Interface substitutions in a helical minibinder against SigW

The starting design is an 80-residue, three-helix minibinder modelled against SigW, an ECF RNA polymerase sigma factor from Flavobacteriaceae. All structures here are computed, and each outcome reflects a predicted interface score rather than a measured affinity.

Target sequence: MTNADRHTLVLVGQLIAGEEKAFEQVMEAYYKKLLIYAYSYTNDYPQAQDIVQNVFLRLWECRQNINIKESFQGLLYKSVYNEYIDDYRRKKSSTIINEAYKQALNYAVDDNNHELVEDKIASIKREVEHLPTRCKQIFLLSKQDGLTNSEIATYLNISIKTVEYQIAQAYSTIRKKTETKIKKLAMILFSFIKLN

Starting design: MDFVEELSRRFRRRMQELFRRVRRRAPDDVDLLSDLIFLYDAFLSAQREMDRADDDDDVRLILRFMRLFRLLRRISRRVR

Backbone model:
Amino acid sequence: MTNADRHTLVLVGQLIAGEEKAFEQVMEAYYKKLLIYAYSYTNDYPQAQDIVQNVFLRLWECRQNINIKESFQGLLYKSVYNEYIDDYRRKKSSTIINEAYKQALNYAVDDNNHELVEDKIASIKREVEHLPTRCKQIFLLSKQDGLTNSEIATYLNISIKTVEYQIAQAYSTIRKKTETKIKKLAMILFSFIKLN
Amino acid sequence: MDFVEELSRRFRRRMQELFRRVRRRAPDDVDLLSDLIFLYDAFLSAQREMDRADDDDDVRLILRFMRLFRLLRRISRRVR
């Protein structure tokens, strides 16, 4: 347990006791962190703000019922996640980041070795584009958007076993078509990664 | 922009550690290697956007790095 964790436990105790200054300090300490976390899911600043505001509102309203089993930060992040999943099911809002991501991919800033690596990556990515539609959708949610299997299952309203199966099928297809390319590229990356 | 640059440096360090671990523990796991390649591609894309961005683009860049950290953690759990 870190010194920051001990300070947080004191602050939470004051919050449970109804101290408004403690609530303000909790908001100041966590608002930006939770907003960043919420925005990583929503890709929409107003929506992320709404989610975080709702989380803090419920925290204050239900402060006497706060049960810290593992960590207060964990409780807050879980609350943001739960609020996002409920909203995401009702709203399918992914447009803004997809456009920004596509625009970023159009510009190359690299030397000769990086150009060769990017061409090889593009060859592998082409096989992802050839996956069956549901298989591709699930694979990209997992591998580009970073959703867990449970999150994907909730989002698509399908079983977690179906998600696992489709991801396995995507890997199998990609492996069968690009195994040699993947291995060669990985060896290059292990040897020539410049991370500055 | 200072915060975004800090996220980029932290991600770069964690990614390098992950690559070393995969090289040692699972160098022939093709599915894992493909995940590393997609992660690296996403990092290069984020770097290019960061190099082009002005100070007003911080929220979008923060989101991209948070997504990258989620991906990195998912892959890291598979290499234990």

Helix 2 lays L33, I37 and F38 along a nonpolar surface that includes target I124, F139, I182 and L185, while its D31, D35 and D41 form salt bridges with target R175, K143 and K125, respectively. Helix 1 rests against target F190, and helix 3 crosses the loop around target G146. Each mutant is made from, and compared with, the template, meaning the best design so far. Residues belong to the binder unless marked as the target's.

1. The first mutant combines D35I, L44A, D51P and R78G. D35 pairs with target K143, both D35 and R78 hydrogen-bond to target Y171, and L44 and D51 only graze the target. The mutant is predicted to bind far worse. No reliable pose emerges, but the loss of polar bonds and a proline's disruption of helix 2 are both plausible causes.

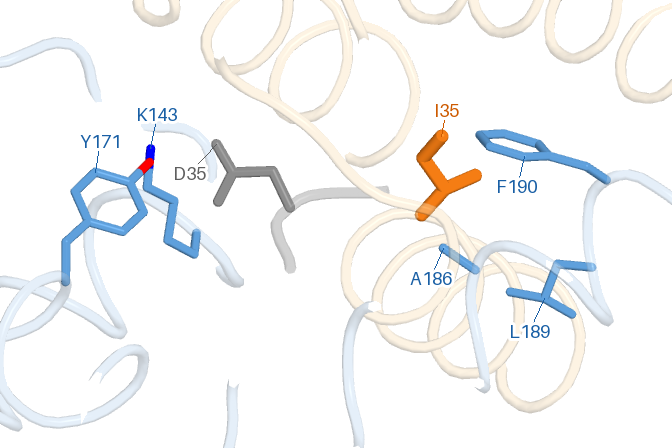
D35I laid onto the template's pose with target K143 and Y171, showing the old side chain in gray, the new in orange and target residues in blue. In every panel, a dashed line is a polar contact in that particular model; the text follows the consensus of the predictions, so the two can differ.

2. R52H and L71Y replace an arginine that brushes target Y107 and a leucine resting on target K143, Q144 and G146. The calculation disfavors the pair. Y71 no longer meets target Q144, the binder shifts, and R67 leaves target D145. The ring may be too bulky for this site.

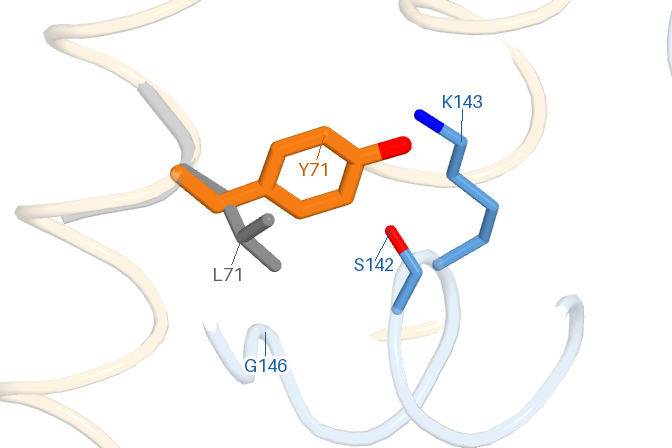
L71Y with target S142, K143 and G146, the old binder overlaid on the new pose.

3. Of the residues changed by F38A, F43H, L44M and E49Q, only F38 is substantially engaged, touching target I124, K125, V128 and F139. This mutant is inferior by the score. In its altered pose none of the new side chains holds a steady contact, and alanine is probably too short to cover the nonpolar patch.

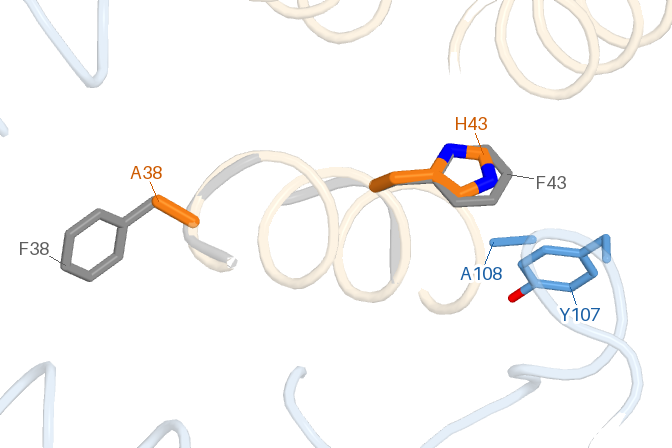
F38A and F43H with target Y107 and A108, the old binder overlaid on the new pose.

4. D35I is paired with S45L. The aspartate bonds to target K143 and Y171, whereas the serine just reaches target A104. The pair is predicted to weaken binding greatly. The binder moves and L45 meets target Q144, while I35 still touches target Y171 but can form neither polar bond. Since both D35I mutants fare poorly, the carboxylate probably matters, although neither isolates it.

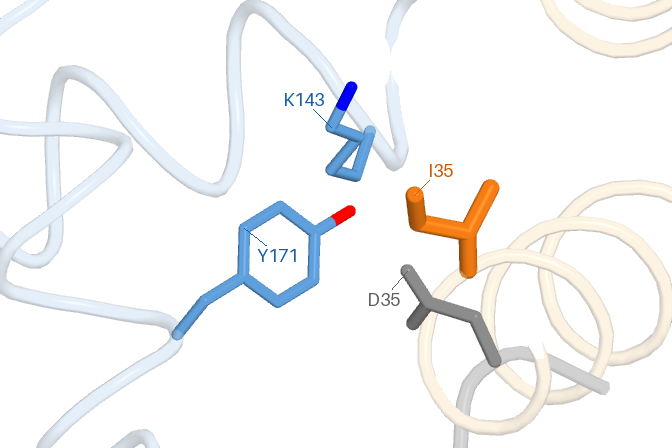
D35I beside target K143 and Y171.

5. L33I and I37Y alter successive turns of helix 2, where L33 lies against target I182, K183, A186 and F190, and I37 against target I124, I182 and L185. The result is far inferior by the score. The binder cannot be placed with confidence. Tyrosine may crowd a site suited to isoleucine, and the β-branched I33 may fit less well than leucine.

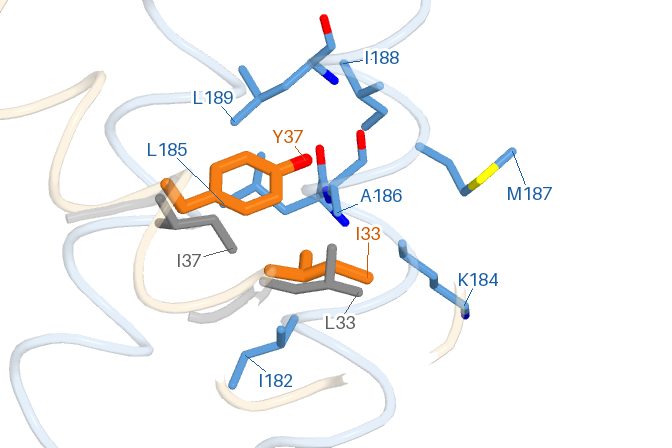
I37Y and L33I laid onto the template's pose, with target I182, L185 and A186.

6. R12W, I37M, L63W and R70H span all three helices. R12 has no steady partner, I37 occupies its nonpolar site, L63 touches target Y39, and R70 bonds to target Y41, G146 and E151. The mutant is predicted to bind worse. In a shifted pose, W12 reaches target A104 and A108, and W63 target K78 and Y81. However, M37 trades target I124 and I182 for target A186 and L189, and H70 gains a hydrogen bond to target S40 but lacks the salt bridge. These losses may outweigh the added contacts.

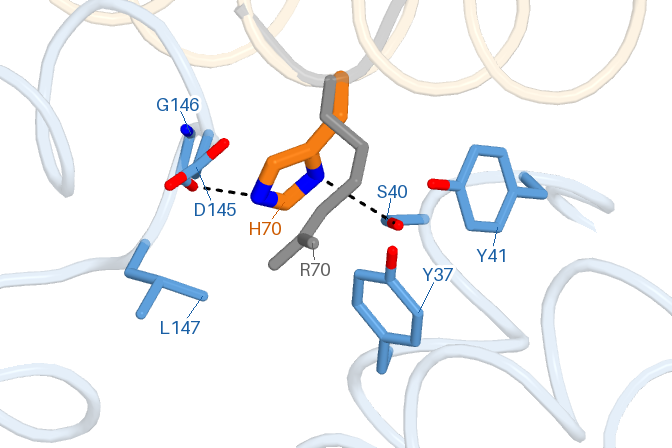
R70H with target Y37, S40, Y41 and G146, the old binder overlaid on the new pose.

7. I37M, F38D, D41I and E49H all fall in helix 2. I37 and F38 both contact target I124, D41 pairs with target K125, and E49 is unengaged. The calculation strongly disfavors the combination and yields no dependable pose. Placing the charged D38 on a largely nonpolar patch is a likely cost.

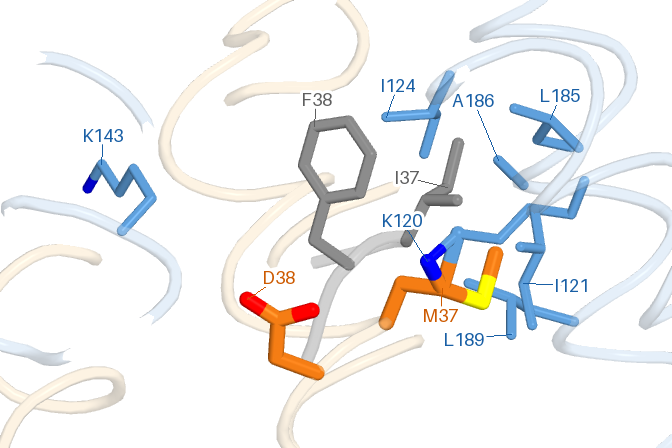
I37M and F38D with target I121, I124, K143 and L185.

8. Q16E in helix 1 and D56S in helix 3 replace residues without any persistent target contact. Together they are predicted to strengthen binding, and this mutant becomes the template. The pose adjusts so that E16 touches target I193 and I62 meets target M27, while S56 stays free. These modest changes do not clearly explain the gain.

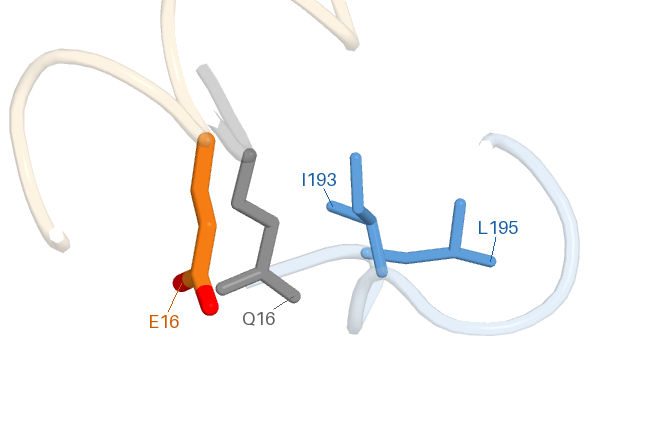
Q16E beside target I193 and L195.

9. L33I is combined with R48Q. L33 still contacts target I182, K183, A186 and F190, but R48 has no steady partner in this template. The mutant is inferior by the score. I33 retains only target I182 and A186, Q48 is unengaged, and the displaced binder loses the contact between S34 and target I182. Leucine's shape appears to span this surface better than its isomer's.

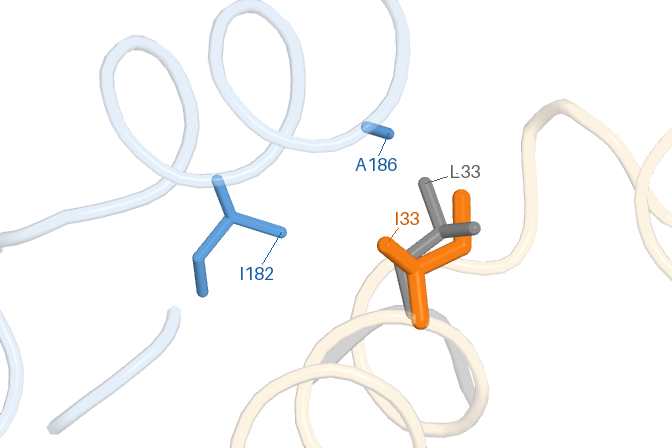
L33I with target I182 and A186, the old binder overlaid on the new pose.

10. The next mutant carries R20F, R23W, L33M and L71G. R20 skims the target's C-terminal end, R23 hydrogen-bonds to the backbone of target F190, L33 touches that same residue, and L71 rests on target K143 and G146. Predicted binding is much worse. In the new pose F20 remains marginal, W23 moves to target M187, M33 loses target I182 and F190, and G71 holds no contact. Losses at both sites probably contribute, and glycine may also loosen helix 3.

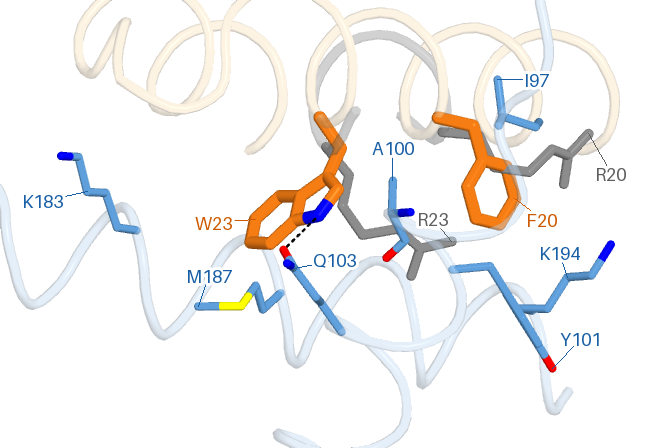
R23W and R20F with target K183, M187 and K194, the old binder overlaid on the new pose.

11. I62V and L71D modify helix 3, where I62 touches target M27 and L71 covers target K143 and G146. The pair is predicted to weaken binding sharply, and no trustworthy pose results. Aspartate is the likelier cause, because burying a carboxylate against the target's loop would be costly, whereas I62V removes only a methylene group.

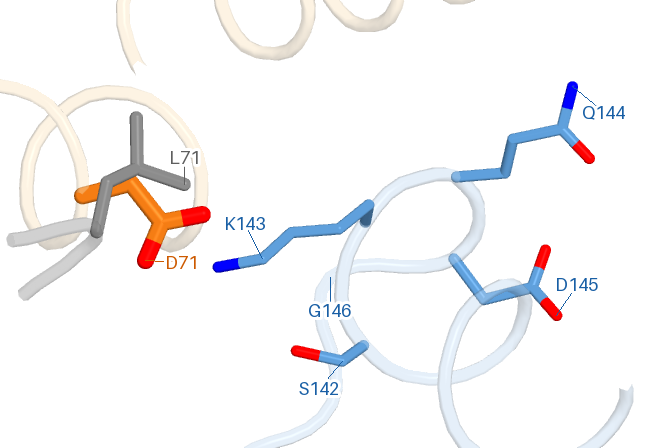
L71D alongside target residues S142 to G146.

12. V22L and F38V change a valine at the edge of target F190 and the ring that sits on target V128 and F139. By the score, this mutant is far inferior. Its placement is too uncertain to assign contacts, but the result agrees with mutants 3 and 7 in suggesting that short side chains serve position 38 poorly.

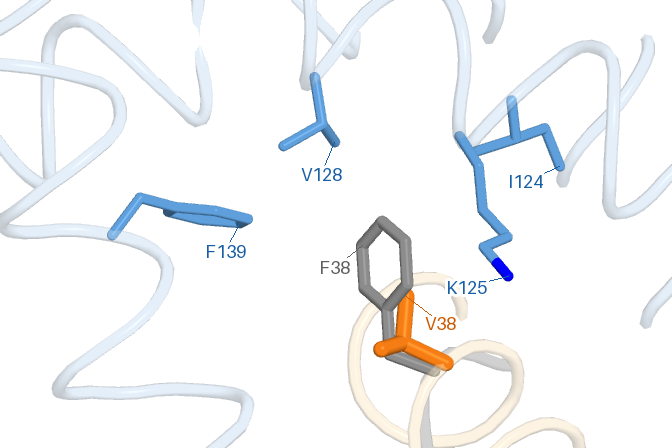
F38V laid onto the template's pose, with target I124, K125, V128 and F139.

13. I37T accompanies M66I, R67Q and R70K. I37 nestles against target I124, I182 and L185, while the other residues touch the target only lightly. The set is heavily disfavored by the calculation. The binder shifts and I66 is unengaged, although Q67 hydrogen-bonds to the backbone of target D145 and K70 pairs with target E151. T37 touches target I121 and L185 but loses target I124 and I182, suggesting that polar gains elsewhere do not compensate for a small, polar residue here.

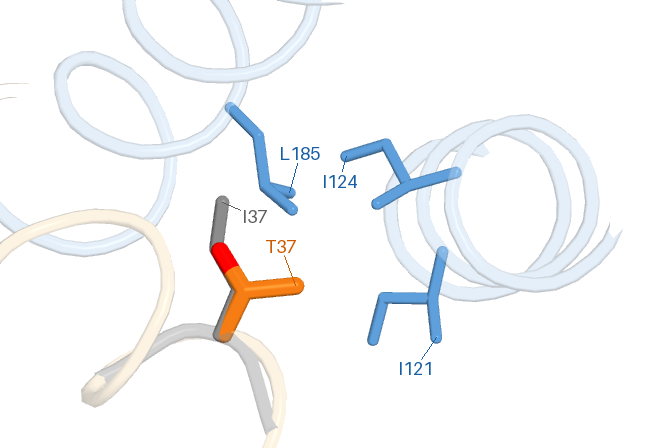
I37T with target I121, I124 and L185, the old binder overlaid on the new pose.

14. D28E lengthens a loop residue that grazes target K183, and R70Y replaces an arginine lightly touching target G146, L147 and E151. Predicted binding is essentially unchanged, so the template stays. E28 forms a salt bridge with target K183, Y70 lies on target E61, G146 and T148, and R67 pairs with target E151. The contacts do not explain why no benefit follows.

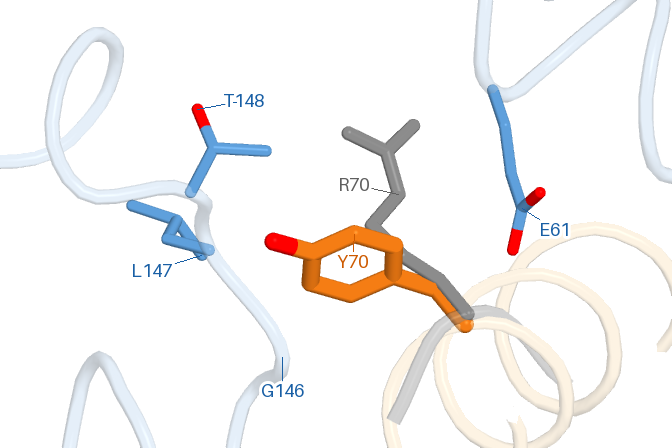
R70Y with target E61, G146, L147 and T148, the old binder overlaid on the new pose.

15. R60E and R78H replace arginines in helix 3. R60 is unengaged, while R78 hydrogen-bonds to target Y171 but lies near the like charge of target K143. The score is about level, and neither substitution is kept. The pose shifts, leaving both new residues without steady partners. Relief of repulsion may offset the lost hydrogen bond.

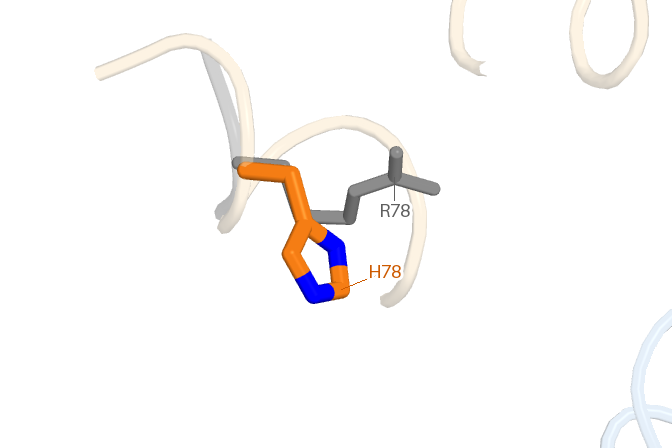
R78H, the old binder overlaid on the new pose, with no target residue close enough to draw.

16. D31N, D41G, R52A and I62R are introduced together. D31 and D41 form salt bridges with target R175 and K125, R52 is free, and I62 touches target M27. The mutant is predicted to bind about as well as the template, which is retained. N31 still touches target Y171 and hydrogen-bonds to target R175, G41 only skims target I121, and A52 and R62 are unengaged. Neither salt bridge seems essential, perhaps because the amide stands in for one and F38 now contacts target K125.

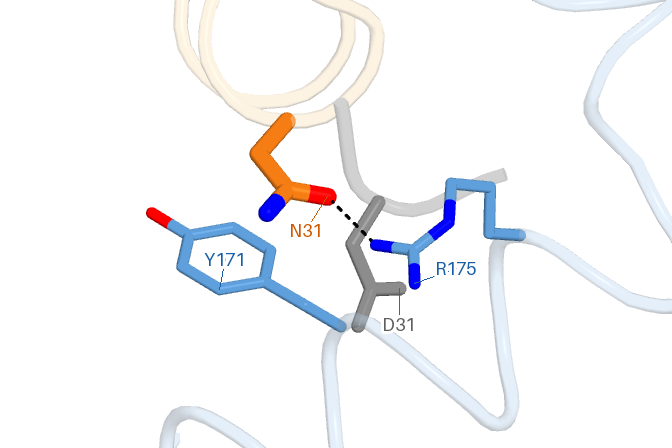
D31N beside target Y171 and R175.

17. Among the residues replaced by R24E, S34I, V59R and L63W, only S34 has a steady partner, target I182. The calculation favors this mutant, and all its substitutions enter the template. With a shift in pose, I34 contacts target Y171 and I174 as well as target I182, while the other new residues remain unengaged. Fuller nonpolar packing at position 34 is the likeliest explanation, though it is not tested alone.

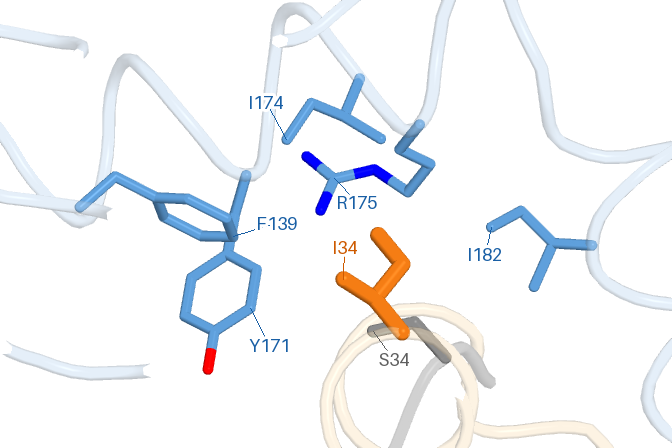
S34I among target F139, Y171, I174, R175 and I182.

18. This mutant combines F38M, R67I, L71I and R74Q. F38 contacts target K125, V128 and F139, and R67 and L71 lie along target K143 to G146. R74 hydrogen-bonds to target S142 and L147, close to the positive charge of target K143. The mutant is superior by the score and becomes the template. In the adjusted pose, M38 touches target F139 and K143, I67 target D145, and I71 target Q144 and G146, while Q74 and R70 hydrogen-bond to the backbone of target G146. Methionine plausibly preserves nonpolar reach while glutamine removes a repulsion, but their effects cannot be separated from the rest.

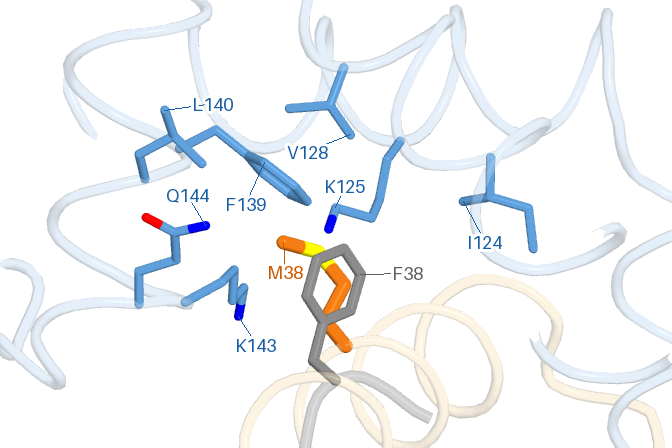
F38M with target K125, V128, F139 and K143.

Mutant 18 is the best design overall. It has a confidently modelled interface and is predicted to bind far better than the starting design, carrying Q16E, R24E, S34I, F38M, D56S, V59R, L63W, R67I, L71I and R74Q.

Final design: MDFVEELSRRFRRRMEELFRRVRERAPDDVDLLIDLIMLYDAFLSAQREMDRADDSDDRRLIWRFMILFRILRQISRRVR

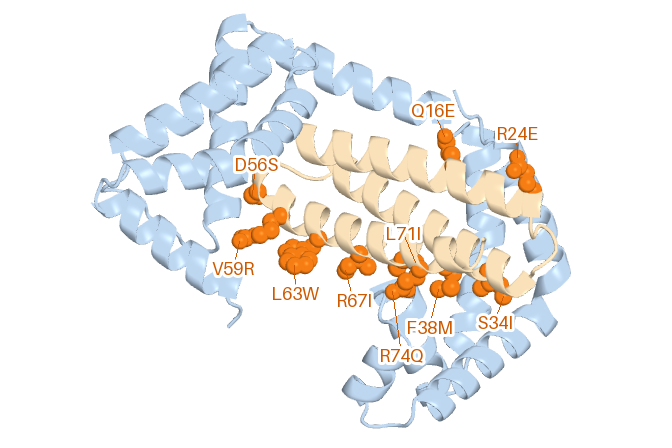
The final complex, with the target in pale blue, the binder in pale orange and side chains that differ from the start as orange spheres.

Because every mutant carries several substitutions, preferences at single positions remain inferences. The predictions favor a nonpolar face on helix 2, with leucine at 33 and isoleucine at 34 and 37 around target I182, and a long hydrophobic residue, methionine or phenylalanine, at 38 against target F139. Beside this face they favor aspartate at 35, bonded to target K143 and Y171, while F19 and R23 remain on target F190. Along the target's loop they favor leucine or isoleucine at 71 and, tentatively, a neutral hydrogen-bond donor at 74. Positions 31, 41, 70 and 78 appear more tolerant.

The calculations argue against short side chains at 38, isoleucine at 35, and glycine, aspartate or tyrosine at 71. They also disfavor every replacement tried at 33 and 37, even conservative ones, and suggest that extra peripheral contacts do not make up for disturbing this central face.